Target, an SRPBCC family protein from Pseudomonadota: MSQQRIDVVQEFRKPVEEVFAYLADHNNLTKVFGIPVKRVRDGQGDVNGVGSVRSMGFAPLAVEETVVGVVQNQSIDYEITRGGGPLKNHHGRLTFTKTASGSRVQWSITFESPLPVVGTVVRQVLKQGLSMGLRKIA

Starting binder, a nanobody: QVKLEESGGGLVQAGGSLRLSCAASGRTFSYYSVGWFRQTPGKERELVAAILPSDGSTHYADSVKGRFTISRDNAKSTVYLQMNSLKPEDTAVYYCAAQLWDIIFLYWGPGTQVTVSS

Here is the predicted structure of the unmutated complex.
């Protein structure tokens, strides 16, 4: 198994609370990725919180991701729970930090692939997509 | 990483046929799911047909089943949409799109117009 890690950092001239609220809302991720994203299951206490699920893409091509951790205005953790093909142990984490001129988001994704070439291609595509998507909303 | 270009659109009479092509750059095209979508003015894009990378499974919108066929030639990095028995309601801009399995990014072509006259 080939382990892969992606880290993308984007600065925002917006307060951390605003950026967190925007990215925590599953339905806003359409603007980040340019594909349909919708919440398909509400979280406990917060519709976008822990236990909530988003569907990403077009059926039958869609995958589901479940939020597994939230620290308000600081971090969001999620995992693929349906789809994702041959990738294993996928985990995504957004980290939010206050900066002098606004805020910073670090988007980290880790996963394993049974084939190194496949893992490398996925890493490169995801990194480019996350970078471009976050820049679009900054 | 992937650029898509559609071709094969045009004007055709009802009952006729067209074959659309979606050509892609990149050696790894075989790892992408590919879909054909269509859009009429004022409406959202609708999925018409899709082909998955793993087993080559296909999916079709109910409105085109039995008339349209999606196929894939990985050696040529091309996906085709064979459209038979065309109807005026098939008139739209047709787009191909490619998506990697875990769906962080979706690539789109610029689109090709299909016009079906009665």
């Amino acid at each position: 198994m080939s382990q892969q890690r992606i880290d993308v950092v984007q600065e925002f001239r917006k307060p951390v609370e605003e950026v967190f609220a925007y990215l925590a809302d599953h339905n806003n991720l359409t603007k980040v990725f340019g594909i349909p994203v919708k919440r398909v299951r509400d979280g406990q206490g917060d519709v976008n919180g822990v236990g909530s699920v988003r569907s990403m893409g077009f059926a039958p091509l869609a995958v589901e991701e479940t939020v597994v951790g939230v620290v308000q205005n600081q971090s969001i953790d999620y995992e693929i729970t349906r789809g994702g093909g041959p990738l294993k142990n996928h985990h995504g984490r957004l980290t939010f930090t206050k900066t002098a001129s606004g805020s910073r988001v670090q988007w980290s994704i880790t996963f394993e692939s049974p084939l190194p070439v496949v893992g490398t291609v996925v890493r490169q595509v995801l990194k480019q997509g996350l970078s471009m998507g976050l820049r679009k909303i900054a | 990483q992937v650029k898509l270009e559609e071709s094969g659109g045009g004007l055709v009479q009802a009952g006729g046929s067209l074959r659309l092509s979606c050509a892609a750059s990149g050696r790894t095209f075989s790892y992408y799911s590919v879909g054909w979508f269509r859009q009429t003015p004022g409406k959202e894009r609708e999925l018409v047909a899709a082909i998955l990378p793993s087993d080559g499974s296909t999916h079709y919108a109910d409105s085109v089943k039995g008339r349209f066929t999606i196929s894939r030639d990985n050696a040529k990095s091309t996906v085709y949409l064979q459209m038979n028995s065309l109807k005026p309601e098939d008139t739209a801009v047709y787009y191909c799109a490619a998506q990697l399995w875990d769906i962080i990014f979706l690539y789109w072509g610029p689109g090709t117009q299909v016009t079906v006259s009665s």

The target's site is largely hydrophobic. Helices contribute Phe33 and the stretch from Val117 to Leu130, while loops contribute Ile35, Gly57 to Leu61 and Gly83 to Leu87. Numbering is sequential along each chain, with no antibody scheme. All structures and binding outcomes here are computed predictions, not measurements. Each round changes the incumbent, the best design so far.

Round 1. The binder's Leu106, in CDR3, rests on target Ile35 and Phe58. Does L106W improve predicted recognition?

Result: Yes, and the change is kept. Tryptophan holds both contacts and adds target Leu61, although binder Ala50 and Gln99 lose touch with that residue. The broad ring probably covers this hydrophobic patch better.

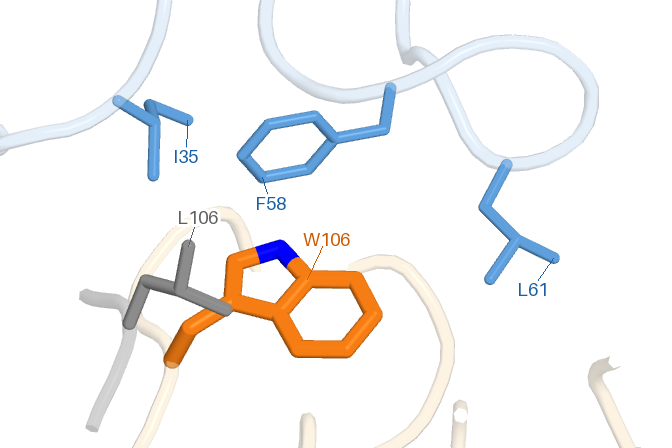
L106W beside target Ile35, Phe58 and Leu61, with the old side chain gray, the new one orange and the target blue. These views use one predicted model apiece and draw its polar contacts as dashes; the text follows the consensus of the predictions, so the two can differ.

Round 2. The binder's Tyr31, in CDR1, lies against target Val117 and Val118. Up, down or flat: predicted binding after Y31L?

Result: Flat, so the incumbent stays. Leucine makes no lasting contact, which suggests that the tyrosine's packing adds little here.

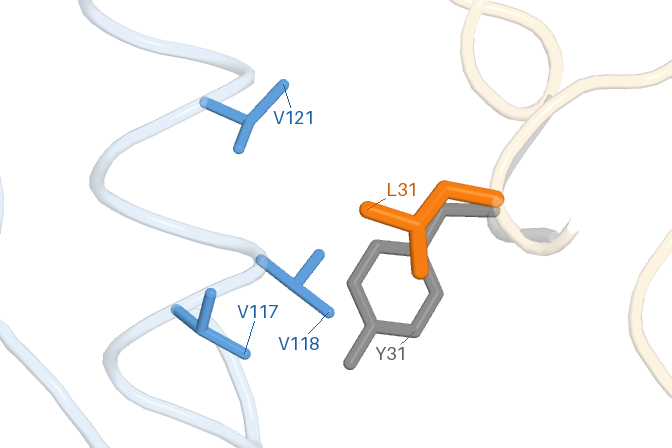
Y31L beside target Val117, Val118 and Val121.

Round 3. The binder's Leu52, in CDR2, grazes target Leu61. Does L52R tend to improve or spoil modelled binding?

Result: It tends to improve it, and arginine carries forward. It only brushes target Pro60 and Leu61, so the contacts leave the gain unexplained.

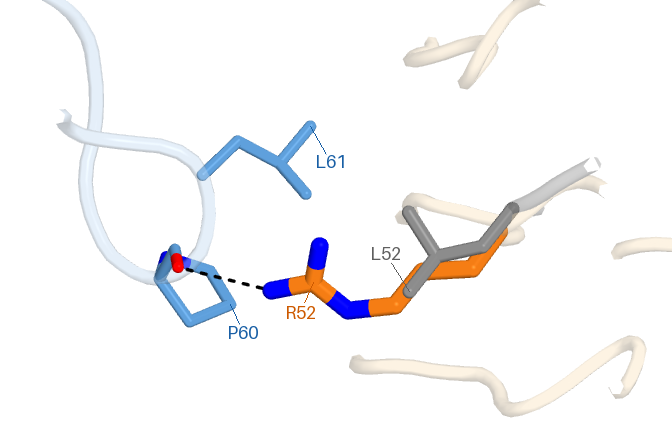
L52R beside target Pro60 and Leu61.

Round 4. The binder's Trp101, in CDR3, touches target Pro86, Leu87, Pro114, Leu115, Val118 and Val122, and forms a backbone hydrogen bond with Gly85. Should W101A go into affinity maturation?

Result: No; it is predicted to undermine binding. Alanine retains only Pro86. A methyl group presumably cannot bridge the target's loop and helix as the ring does.

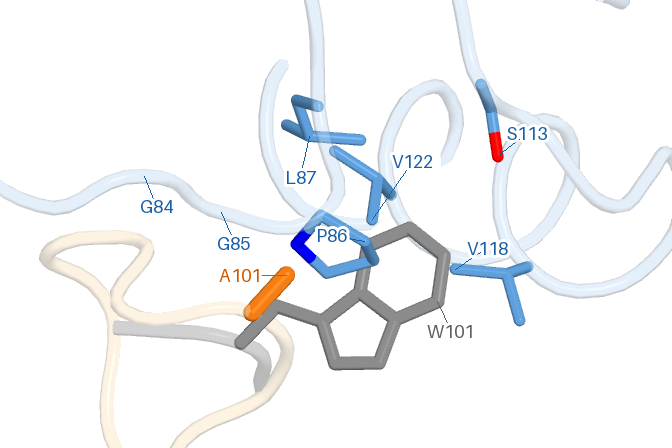
W101A beside target Gly84 to Leu87, Val118 and Val122.

Round 5. The binder's Phe105, in CDR3, sits against target Phe33, Val125, Leu126, Gly129 and Leu130. Does F105L improve predicted recognition?

Result: No, it worsens sharply. Leucine loses Phe33 and Leu130, so it may leave part of this hydrophobic surface between helices uncovered.

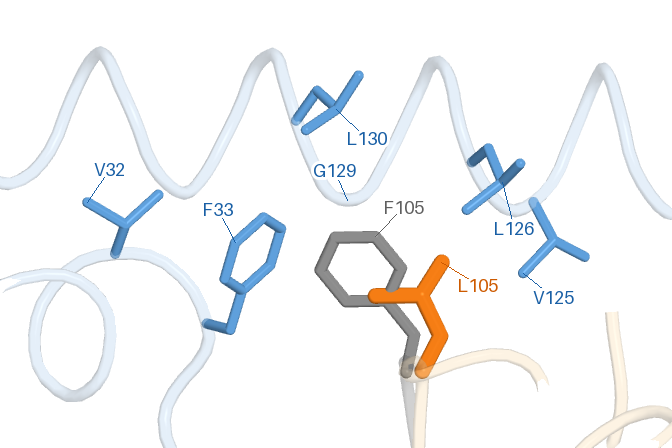
F105L beside target Phe33, Val125, Leu126, Gly129 and Leu130.

Round 6. The binder's Tyr32, in CDR1, lightly touches target Val121 and Val125. Up, down or flat: computed binding after Y32T?

Result: Down. Threonine has no steady target contact. The ring may shield the valines or support the binder's own loops.

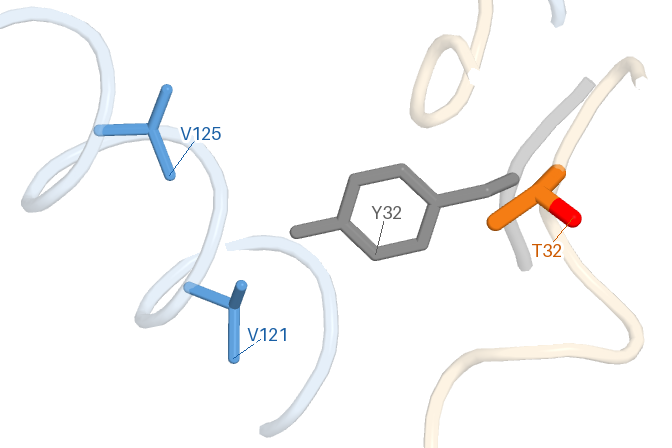
Y32T beside target Val121 and Val125.

Round 7. The binder's Trp106 covers target Ile35, Phe58 and Leu61. Does W106L tend to improve or spoil modelled binding?

Result: It tends to spoil it. Leucine gives up Leu61, and binder residues 103 to 105 also shed contacts. Binder Gln99 regains a hydrogen bond to that leucine's backbone, but the larger ring evidently serves better.

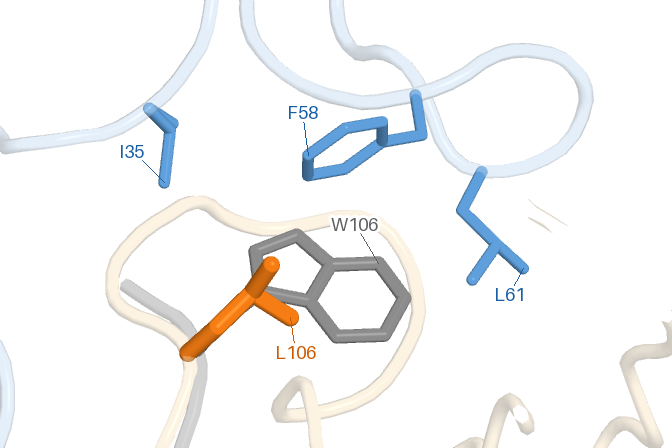
W106L beside target Ile35, Phe58 and Leu61.

Round 8. The binder's Phe105 still contacts target Phe33, Val125, Leu126, Gly129 and Leu130. Should F105I go into affinity maturation?

Result: Optional; predicted binding seems unaffected, and the incumbent stays. Isoleucine loses Leu126 and Leu130 but, unlike leucine, keeps Phe33. Reaching that target residue may matter more than being aromatic.

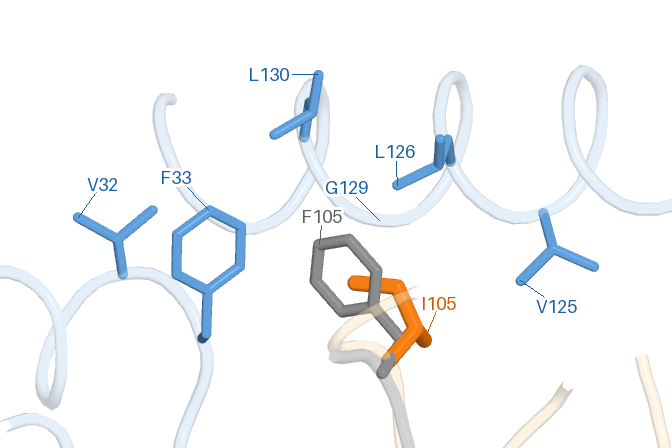
F105I beside target Phe33, Val125, Leu126, Gly129 and Leu130.

Round 9. The binder's Tyr32 skims target Val121 and Val125. Does Y32N improve predicted recognition?

Result: No, it worsens. Asparagine holds no contact, and new ones from binder Arg27, Thr28 and Leu100 do not compensate. Like threonine, it is probably too small and polar to replace the ring.

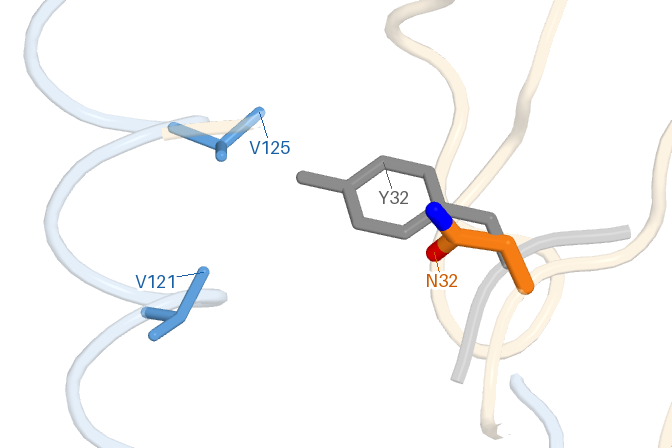
Y32N beside target Val121 and Val125.

Round 10. In the binder's CDR3, Asp102 touches target Gly84, and Ile104 touches target Phe33, Ile35, Met56 and Val63. Up, down or flat: computed binding after D102G+I104P?

Result: Up by a large margin, and both changes are kept. Glycine lies lightly along target Val63, Ile80 and Gly83 to Gly85, while proline retains Phe33 and Met56. Glycine may allow a close approach without burying a charge, and proline may stiffen the loop, but their contributions cannot be separated.

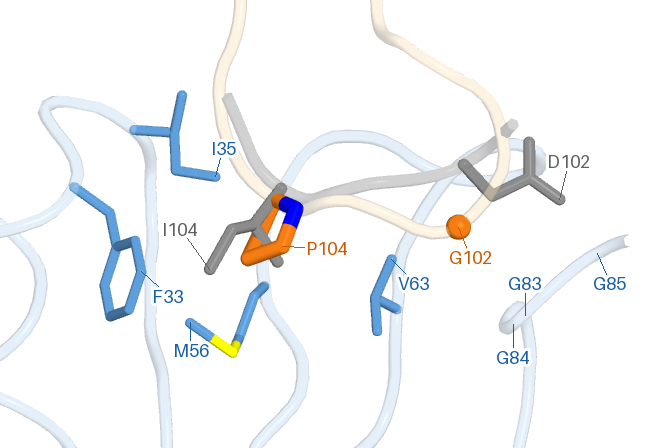
D102G+I104P beside target Phe33, Ile35, Met56, Val63 and Gly83 to Gly85.

Round 11. In this incumbent too, binder Tyr32 just reaches target Val121 and Val125. Does Y32T tend to improve or spoil modelled binding now?

Result: It spoils it severely. Threonine again makes no lasting contact. Such light touches hardly explain so large a loss, which suggests a structural role for the tyrosine.

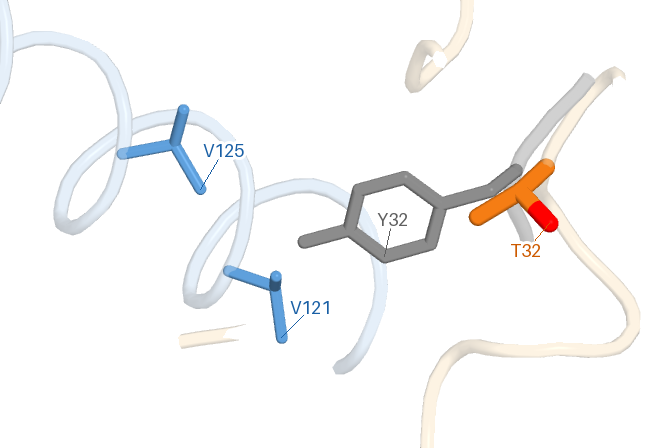
Y32T beside target Val121 and Val125.

Round 12. The binder's Ile103, in CDR3, meets target Leu87, Val122 and Leu126. Should I103V go into affinity maturation?

Result: Yes; it is predicted to boost binding and joins the incumbent. Valine loses Leu87, but binder Trp101 gains target Gly83 and Gly84, and binder Tyr32 settles on target Val121. Trimming one carbon may let the neighbours seat more closely.

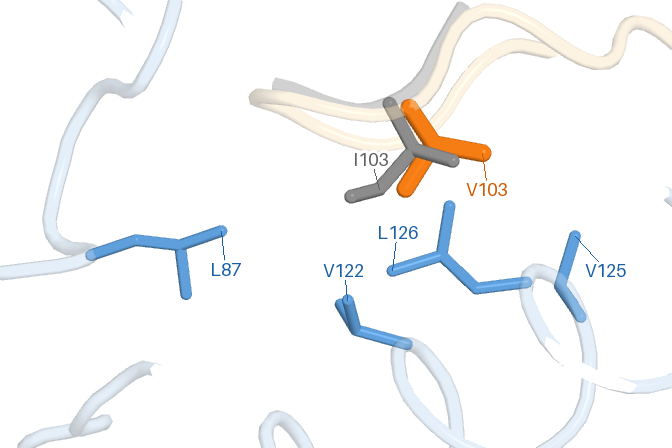
I103V beside target Leu87, Val122, Val125 and Leu126.

Round 13. The binder's Trp101 now lines target Gly83 to Pro86, and its Pro104 touches target Phe33 and Met56. Does W101Y+P104W improve predicted recognition?

Result: No, it worsens greatly. Tyr101 loses Gly83. Trp104 adds Ile35, Val63 and Leu130, while binder Phe105 loses target Leu126 and Leu130. The bulky ring may crowd its neighbour, though either change could be responsible.

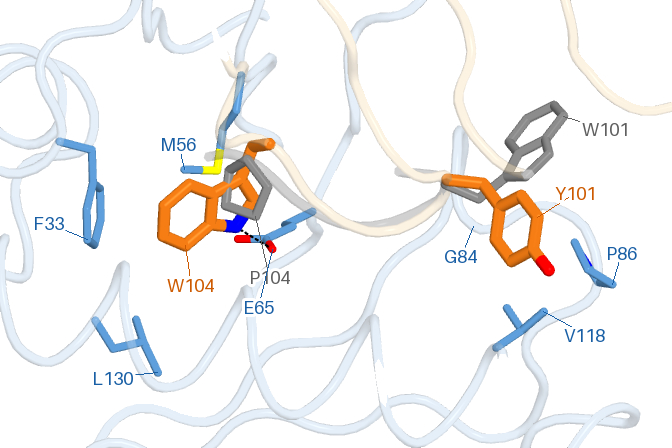
W101Y+P104W beside target Phe33, Met56, Gly84, Pro86, Val118 and Leu130.

Round 14. The binder's Tyr31 rests on target Val117 and Val118. Up, down or flat: computed binding after Y31W?

Result: Down. Tryptophan adds target Val121, but binder Thr28, Tyr32 and Leu100 all lose it. The larger ring seems to displace other useful packing.

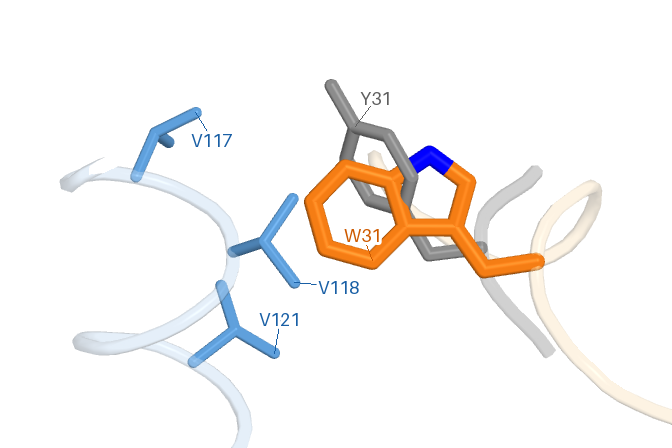
Y31W beside target Val117, Val118 and Val121.

Round 15. The binder's Tyr31 has the same partners, target Val117 and Val118. Does Y31A tend to improve or spoil modelled binding?

Result: It tends to spoil it. Alanine keeps only Val118, and binder Tyr32 loses target Val121. Some bulk may help here, but lost contacts are an incomplete explanation, since leucine earlier lost more at no cost.

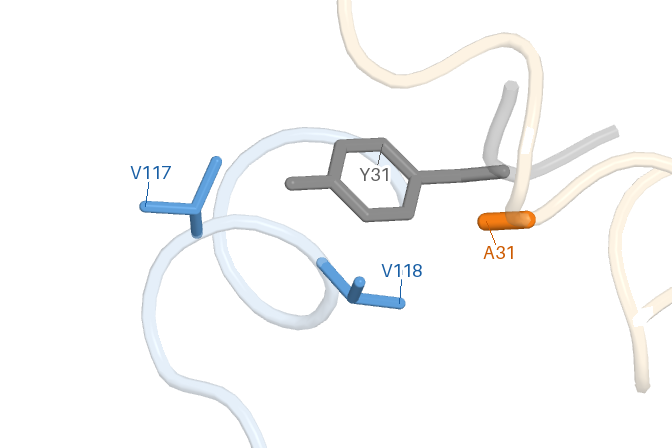
Y31A beside target Val117 and Val118.

Round 16. The binder's Thr28, in CDR1, touches target Val121. Its Arg52 now hydrogen-bonds to the backbone of target Pro60 and leans on Leu61. Should T28S+R52K go into affinity maturation?

Result: No; the pair is predicted to undermine binding. Serine keeps Val121 and lysine keeps Leu61, but the hydrogen bond disappears. That loss is a plausible cause, although neither change is tested alone.

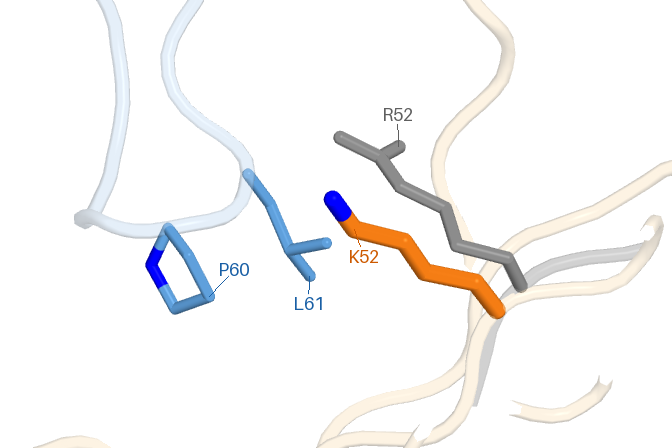
R52K beside target Pro60 and Leu61.

Round 17. The incumbent's Tyr31 still packs against target Val117 and Val118. Does Y31L improve predicted recognition in this setting?

Result: No; it is about the same, and tyrosine stays. Leucine touches target Val118 and Val121. Binder Tyr32 loses Val121 here too, so that loss alone cannot explain the alanine and tryptophan outcomes. An intermediate size seems sufficient.

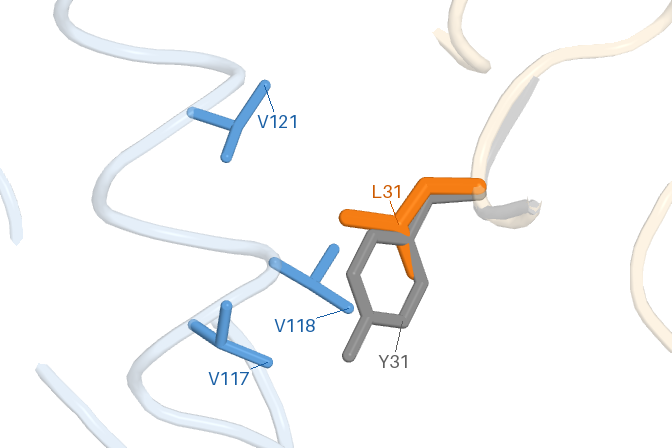
Y31L beside target Val117, Val118 and Val121.

The best design overall carries L52R+D102G+I103V+I104P+L106W. It is predicted to bind far better than the start, with a confidently modelled interface.

Its sequence: QVKLEESGGGLVQAGGSLRLSCAASGRTFSYYSVGWFRQTPGKERELVAAIRPSDGSTHYADSVKGRFTISRDNAKSTVYLQMNSLKPEDTAVYYCAAQLWGVPFWYWGPGTQVTVSS

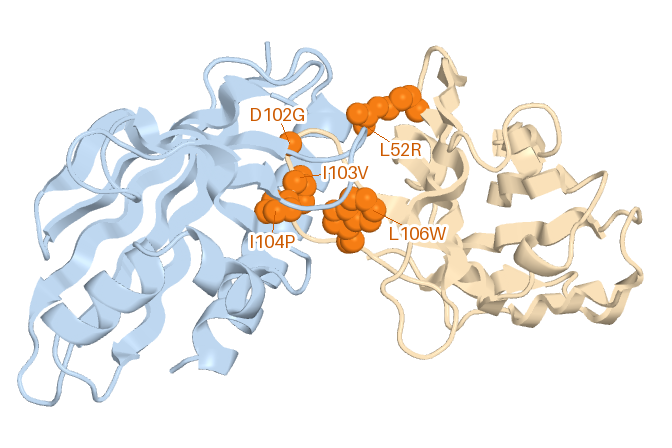
The final complex, with the target pale blue, the binder pale orange and the side chains that differ from the start as orange spheres.

Against this target, the predictions favor a hydrophobic CDR3 with large rings flanking compact residues. Binder Trp101 lines the target's Gly83 to Pro86 loop, and Trp106 spans target Ile35, Phe58 and Leu61. Between them, glycine at 102 with proline at 104, supported only as a pair, and valine at 103 fare best. Position 105 appears to need a hydrophobic side chain that reaches target Phe33, as phenylalanine and isoleucine do.

Outside CDR3, the predictions favor tyrosine at binder position 32, tyrosine or leucine at 31 beside the target's valine-rich helix, and arginine at 52 near the backbone of target Pro60. They disfavor small polar residues at 32, alanine or tryptophan at 31, alanine at 101, leucine at 105 or 106, and the pairs W101Y+P104W and T28S+R52K. Extra bulk seems to help only where it leaves the neighbours room to pack.